Client: The target is an HTH arsR-type domain-containing protein from Bacteria candidate phyla.

Target sequence: MRDLKTAVRYLFISKVRIKVLRLFFLHPDVPYHIRGVVREVGEEINAVRRELLRLEHIRLLKSERKGNRLYFTLIDTFPFFDELLSIVYKTYGLGGEIIRCQKELGDVKYALLTKSYTKGIKTGMQDIDLLLIGKVNVPALTAAVQRAERQTGREINYTVLKESEFILRKKRRDVFVLGMLSGSKVMLIGDEDELVL

Starting minibinder: DLIREQLLLAFEVFPAFFSPFEEFAEDFERLMEAIKSDGDGNYDDLREAFEELREKVRGKDDDDLSFRDLRIFLRFVARFLSKEQ

This is the structural model for those sequences.
């Protein structure tokens, strides 16, 4: 059994790392210098510095000098990159809010975060962040989205489709639907294999 | 070595996102200690500790979202470990 000092130290280190990971994964297109990270995560600067350098050493982050400051960004070739991205987006922000209030959202068959939202990958069309398929309680969804916007500082665009409309568009190979189903996505509700079938 | 450091990050981070973190804290500690004691690309101790954790999680309720994500994570780690053989 771990002693108390070890358990407390472990939990503290995990908290700083979690906050830093959240920052970078939830803002994939924003480079941060050290003091910018400190401001956003609200942790001690030496702890933040140590974490940034460790994440750079293991090649989850890279740094680039711009002017007199060193800026950090994610490296998407990290071996567990998609798995880390998925868990961050399911446990915090928009994904976390949708999962947390799932039963208040109505009869939702599928809910997913798009590659435009999670990775900044444009599809060449009007990109949305969140797709829900089913009979949705719109007031509950609006409240969940608003909470997520306050948490993350990101404007969120979403679309709701009835299941019958989704099935029809998929059969017609509608470019909008196919674009959202192709490639990377984070499933919040429902099974991806059933979705793409 | 870089692969060991990457595995340590994964095993430090994933349990912090799970609601019943305390339940698995000892199991993840054993995994992390196995990574630290293994060297030169040898993952035998890690694989043994990992399989013990997979058995423990297999018996948990599928309806709990935390255990579903943990099972998904463990499946990816299993694939990673088999490729490093």
């Amino acid at each position: 059994m771990r002693d108390l000092k070890t358990a407390v130290r472990y939990l503290f280190i995990s908290k700083v790392r979690i906050k830093v990971l959240r920052l970078f994964f939830l803002h994939p297109d924003v480079p941060y210098h050290i003091r910018g990270v400190v401001r956003e995560v609200g942790e001690e600067i030496n702890a933040v510095r140590r974490e940034l350098l460790r994440l750079e050493h293991i090649r989850l982050l890279k740094s680039e000098r711009k002017g007199n400051r060193l800026y950090f960004t994610l490296i998407d070739t990290f071996p567990f990159f998609d798995e880390l991205l998925s868990i961050v987006y399911k446990t915090y922000g928009l994904g976390g809010e949708i999962i947390r209030c799932q039963k208040e959202l109505g009869d939702v068959k599928y809910a997913l975060l798009t590659k435009s939202y999670t990775k900044g990958i444009k599809t060449g069309m009007q990109d949305i962040d969140l797709l829900l398929i089913g009979k949705v309680n719109v007031p509950a969804l609006t409240a969940a989205v608003q909470r997520a916007e306050r948490q993350t500082g990101r404007e969120i665009n979403y679309t709701v489709l009835k299941e019958s409309e989704f099935i029809l568009r998929k059969k017609r190979r509608d470019v909008f639907v196919l674009g959202m189903l192709s490639g990377s996505k984070v499933m919040l509700i429902g099974d991806e294999d059933e979705l793409v079938l | 070595d870089l692969i060991r450091e990457q595995l340590l990050l994964a095993f430090e981070v994933f349990p912090a996102f799970f609601s019943p973190f305390e339940e698995f804290a000892e199991d993840f500690e054993r995994l992390m200690e196995a990574i630290k004691s293994d060297g030169d690309g040898n993952y035998d101790d890690l694989r043994e500790a990992f399989e013990e954790l997979r058995e423990k999680v297999r018996g948990k309720d599928d309806d709990d979202l935390s255990f579903r994500d943990l099972r998904i994570f463990l499946r990816f780690v299993a694939r990673f470990l088999s490729k490093e053989q």

Consultant: Every structure and binding effect discussed here is computed rather than measured.

Client: What does Q6D do to the binder?

Consultant: Q6, in helix 1, hydrogen-bonds to the backbone of target I58 and rests against target F78 and P79. The change is predicted to impair binding. The mutant has no reliably modelled pose, but aspartate is shorter and lacks glutamine's amide donor, so it probably cannot keep that bond.

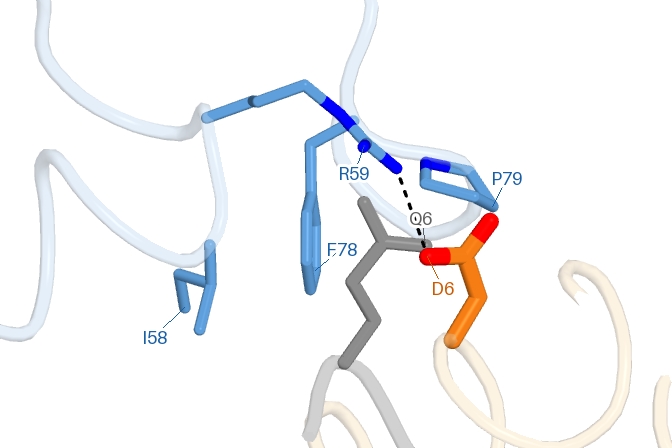
Q6D is shown with the old side chain gray, the new one orange, and target I58, R59, F78 and P79 blue. Dashes in these pictures mark polar contacts in a single prediction; the text counts only contacts that most of the models share.

Client: What about I3L+D63N+R79K?

Consultant: None of the three original residues touches the target consistently. Predicted binding is essentially unchanged, so the starting design stays. The new L3 reaches target P79 without evident benefit, while binder N63 and K79 find no lasting partner.

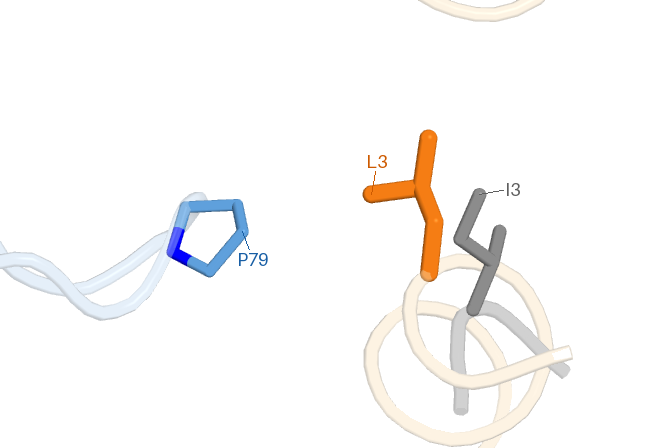
I3L is shown beside target P79.

Client: And R79K alone?

Consultant: R79, in helix 4, has no stable contact with the target, and the mutant performs much like the starting design in silico. Lysine makes no stable contact either. Hydrogen bonds appear from binder E5 to target H57 and from binder E29 to target T6, but bring no net gain.

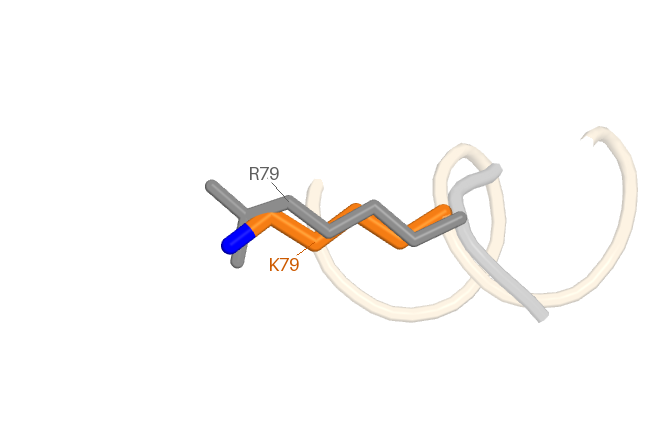
R79K is shown with no target residue near enough to draw.

Client: How does L9F+A10V+R79K fare?

Consultant: In helix 1, L9 lies against target R17, L55, I58 and F78, and A10 against target F80; binder R79 has no regular partner. This mutant is predicted to improve binding and becomes the best design so far. Its F9 gives up target F78 but adds L21 and L60, while its V10 covers target F78 and F80. The larger side chains probably fill this hydrophobic surface better. R79K was neutral alone, which points to the other two changes without separating them.

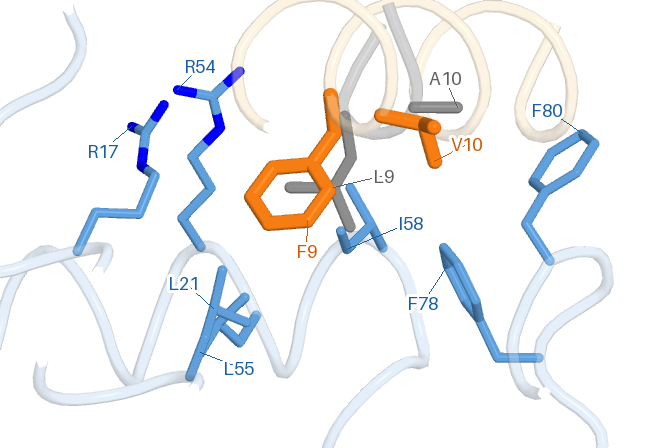
L9F+A10V is shown among target R17, L21, L55, I58, F78 and F80.

Client: What happens with F21L on that background?

Consultant: F21, in helix 2, touches target L11. Predicted binding holds level, and the change is not kept. Leucine makes no persistent contact, suggesting that the ring contributes little in this design.

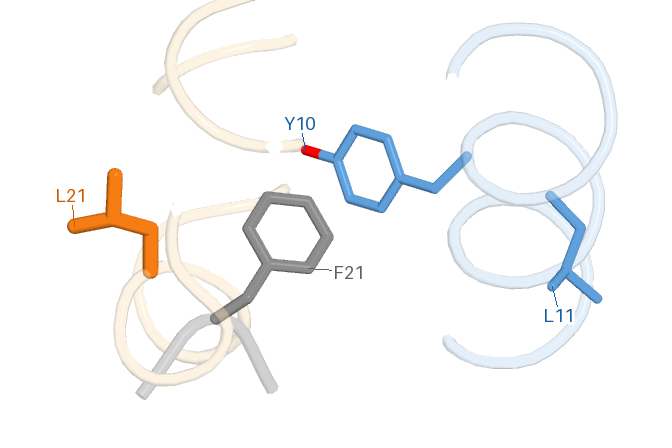
F21L is shown near target Y10 and L11.

Client: And D69V?

Consultant: D69, in helix 4, formed a salt bridge with target K90 at the start, but has no dependable contact in the best design so far. The mutant outperforms that design in silico and is carried forward. Valine meets target I87, binder I72 gains target E83 and I87, and binder V13 gains target I18. Replacing an unpaired charge with a nonpolar group plausibly helps helix 4 settle against the target.

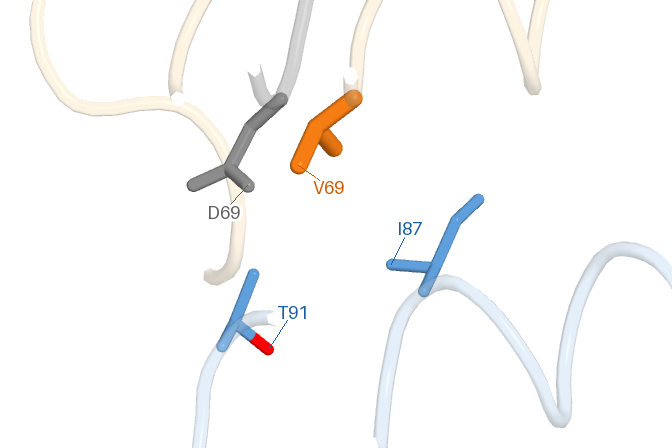
D69V is shown with target I87 and T91.

Client: What does F76A do?

Consultant: F76, also in helix 4, sits against target F80 and E83. Alanine here is predicted to boost binding greatly, giving a new best design so far. It keeps both neighbours. Elsewhere, binder Q6, R68 and I72 gain target F80, I99 and S86, respectively, although binder V10 loses target F78. The ring was probably too bulky for this spot, and a methyl group may let the surrounding surfaces fit more closely.

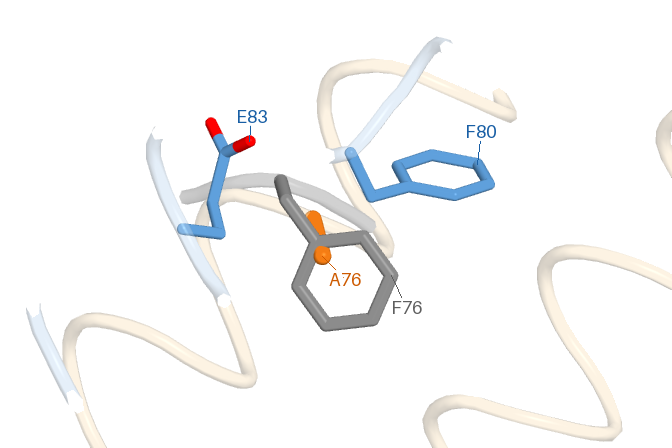
F76A is shown against target F80 and E83.

Client: How about E26R+L65V+R75K?

Consultant: Binder L65 contacts target K90, T91 and I99, binder R75 grazes target E83, and binder E26 has no consistent partner. The combination is predicted to diminish binding and is dropped. V65 retains only target I99, while the other two positions behave as before. Binder R68 escapes the like charge of target K90 and hydrogen-bonds to target Q102, evidently without compensating. Valine's shorter reach is a plausible cause, though it is not isolated.

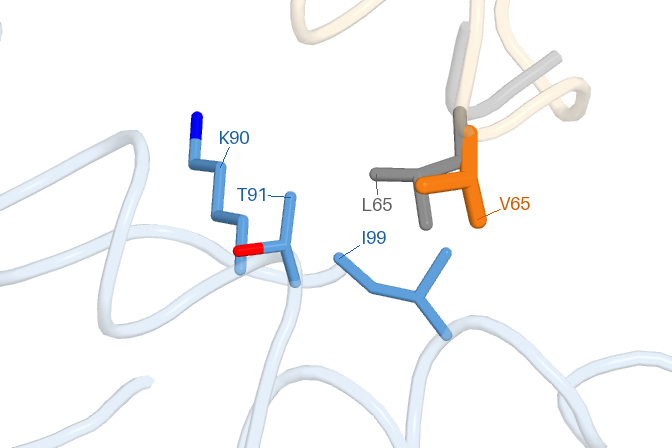
L65V is shown with target K90, T91 and I99.

Client: What is the effect of V13T?

Consultant: V13, in helix 1, nestles among target R17, I18 and L21. The mutant underperforms in silico, so valine stays. Threonine hydrogen-bonds to target R17 but loses I18 and L21. Since the two side chains are similar in size, the likely problem is polarity: a new hydrogen bond need not repay the cost of putting a hydroxyl in a greasy site.

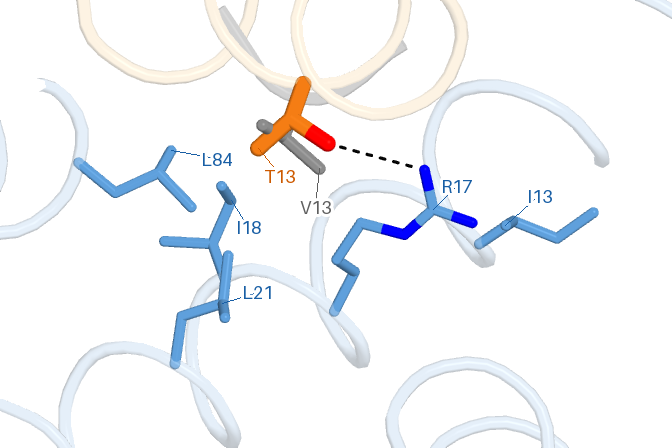
V13T is shown among target I13, R17, I18, L21 and L84.

Client: And E5M+E12Y+F21S?

Consultant: Binder E5 hydrogen-bonds to target H57, E12 forms salt bridges with target R17 and R54, and F21 now leans on target Y10. Together the changes are predicted to impair binding, and none is kept. Methionine only brushes target H57, tyrosine lies against target F12 instead of pairing with the arginines, and serine has no regular contact. Losing the polar links may explain the result, but the changes could share the blame.

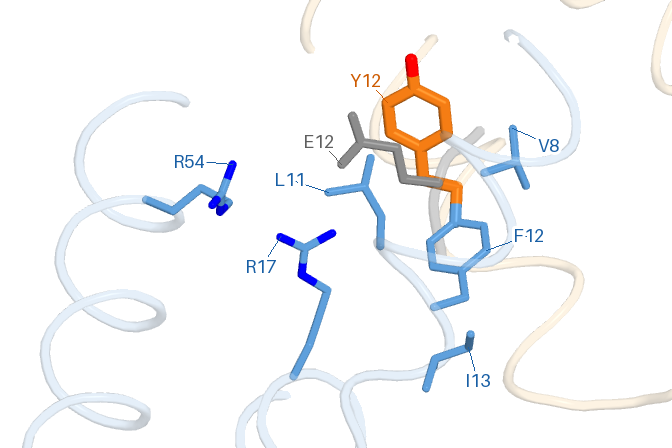
E12Y is shown with nearby target residues, including F12, R17 and R54.

Client: What comes of Q6M+R68W+F80L?

Consultant: Binder Q6 bonds to the backbone of target I58 and touches target F78, P79 and F80. Binder R68 bonds to the backbone of target L188, touching I99 and lying near K90, while the binder's F80 meets the target's F80. This mutant underperforms by a wide margin in silico and is set aside. Both backbone bonds vanish, and binder I3 and L7 lose target F80. New packing appears, including the tryptophan against target S86, I87 and K90 and the leucine against target P79, but it seemingly cannot replace what is lost.

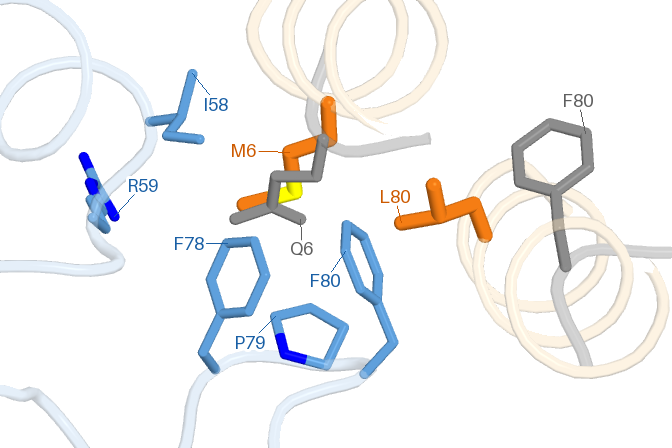
Q6M+F80L is shown with target I58, R59, F78, P79 and F80.

Client: What about D63N by itself?

Consultant: D63 sits in a binder loop without a lasting target contact. Removing its charge leaves predicted binding about where it was, and the change is not adopted. Asparagine is equally unengaged, and binder R68 loses target I99 at no apparent cost.

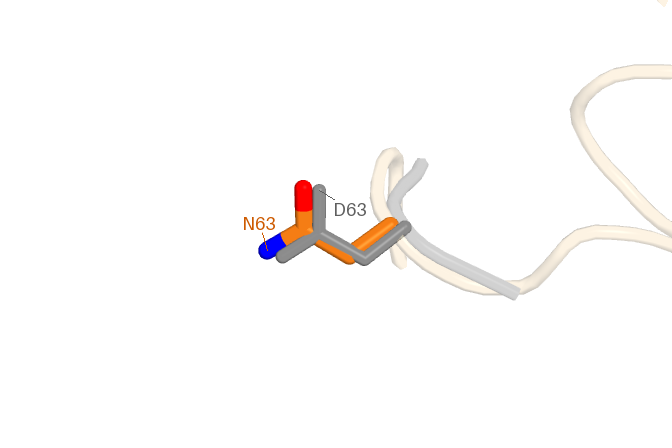
D63N is shown with no target residue within drawing range.

Client: How does I3S+V10Y+E29D compare?

Consultant: Binder I3 touches target P79 and F80, V10 touches target F80 and L84, and E29 touches target T6. The set is predicted to diminish binding and is discarded. Serine loses its hold, tyrosine trades target L84 for I87, and aspartate forms a salt bridge with target R9. Lost packing at binder position 3 or crowding at position 10 may outweigh that bridge.

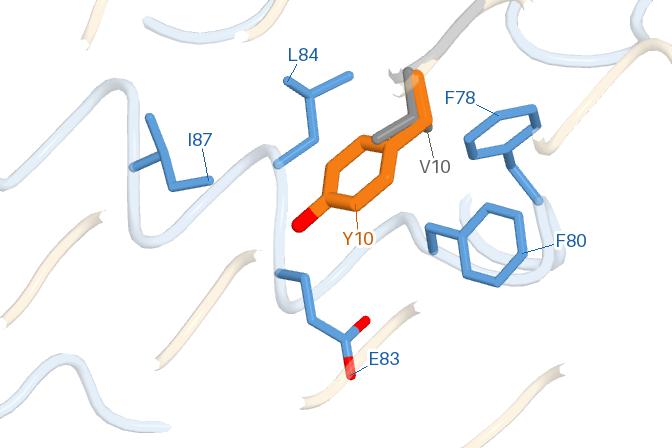
V10Y is shown among target F78, F80, E83, L84 and I87.

Client: And F21V+A76S+F80H?

Consultant: Binder F21 rests on target Y10, binder A76 on target F80 and E83, and binder F80 on target F80. These changes are predicted to impair binding severely, so none carries forward. Valine disengages, serine hydrogen-bonds to target E83 but leaves target F80, and histidine still touches that ring. Binder R68 also loses its bond to target L188. More polar surroundings may suit target F80 poorly, though no single change can be blamed.

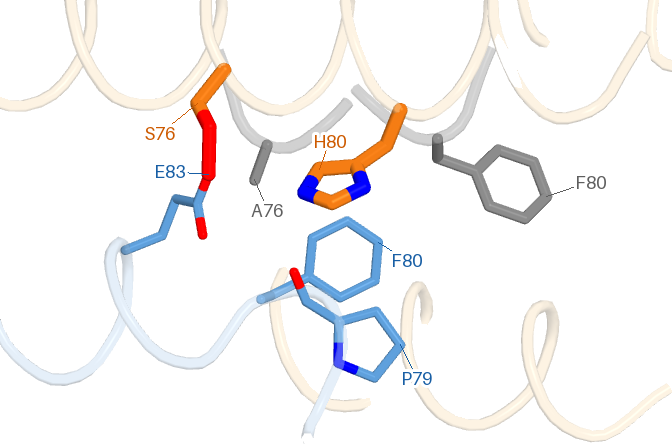
A76S+F80H is shown near target P79, F80 and E83, with the old binder laid onto the new pose.

Client: What does E12Q do?

Consultant: E12, in helix 1, pairs with target R17 and R54. Glutamine underperforms it in silico and is not kept. It makes only glancing contact with those arginines. Because the shape is nearly preserved, the negative charge is probably what matters, which also fits the mutant containing E12Y.

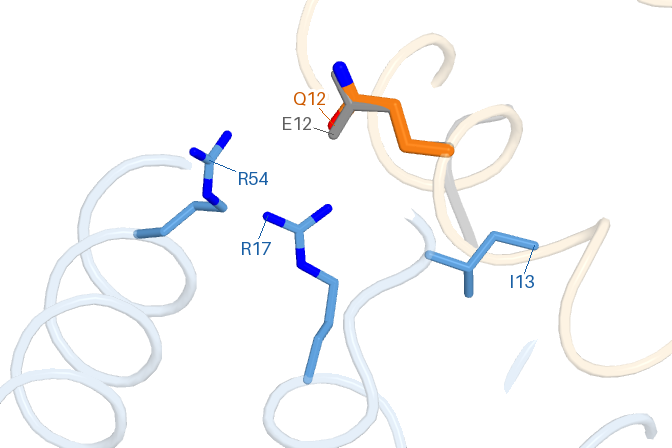
E12Q is shown with target I13, R17 and R54.

Client: What about L7M+E23D+K83M?

Consultant: Binder L7 lies against target F80, K83 skims target P79, and E23 has no firm contact. The mutant is predicted to boost binding, and all three changes are kept. Each new residue has much the same contacts as its predecessor. Binder V10 regains target F78, while binder L65 loses target K90 and binder R68 loses target I99. These shifts do not clearly explain the gain.

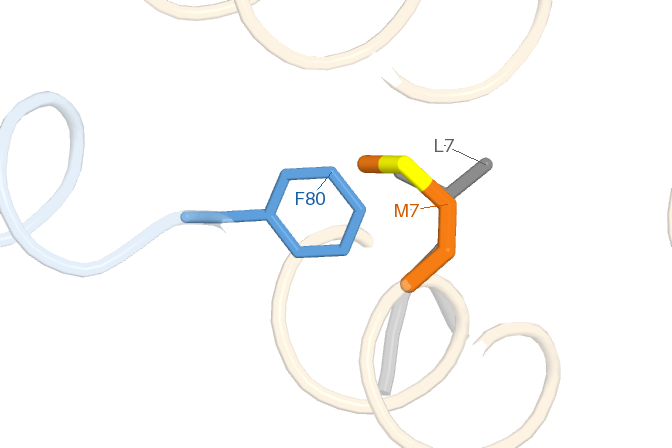
L7M is shown beside target F80.

Client: Which design is best overall?

Consultant: That mutant, which carries L7M+L9F+A10V+E23D+D69V+F76A+R79K+K83M. It far outperforms the starting design in silico, and its interface is modelled with confidence.

Final sequence: DLIREQMLFVFEVFPAFFSPFEDFAEDFERLMEAIKSDGDGNYDDLREAFEELREKVRGKDDDDLSFRVLRIFLRAVAKFLSMEQ

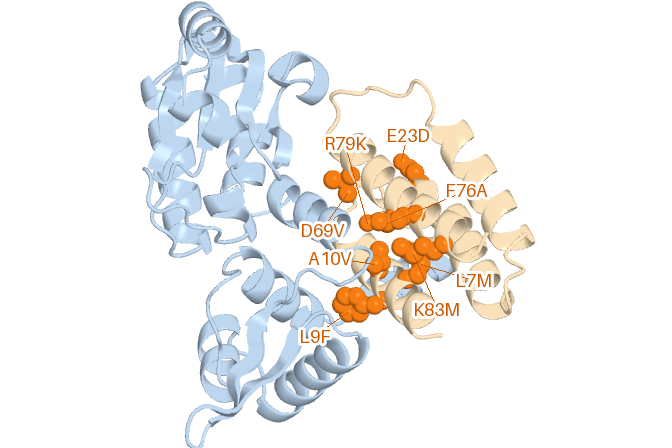
The whole final complex is shown with the target pale blue, the binder pale orange and the changed side chains as orange spheres.

Client: So what does this target want from a binder?

Consultant: The predictions favor a hydrophobic face built from helices 1 and 4. On helix 1, binder F9, V10, V13 and F17 cover the target surface that includes I18, L21, L55, F78 and I87. Binder I3, M7 and F80 gather around the target's F80. Helix 4 does best with a small alanine at 76, a nonpolar valine at 69 and probably leucine's reach at 65.

Around that face, they favor specific polar partners: glutamine at binder position 6 for the backbone of target I58, a negative charge at 12 for target R17 and R54, and possibly arginine at 68 for the backbone of target M187 and L188.

They argue against aspartate at binder position 6, a neutral residue at 12, a hydroxyl at 13 and a bulky ring at 76. Less certainly, because those changes came in groups, they also discourage polar replacements around target F80.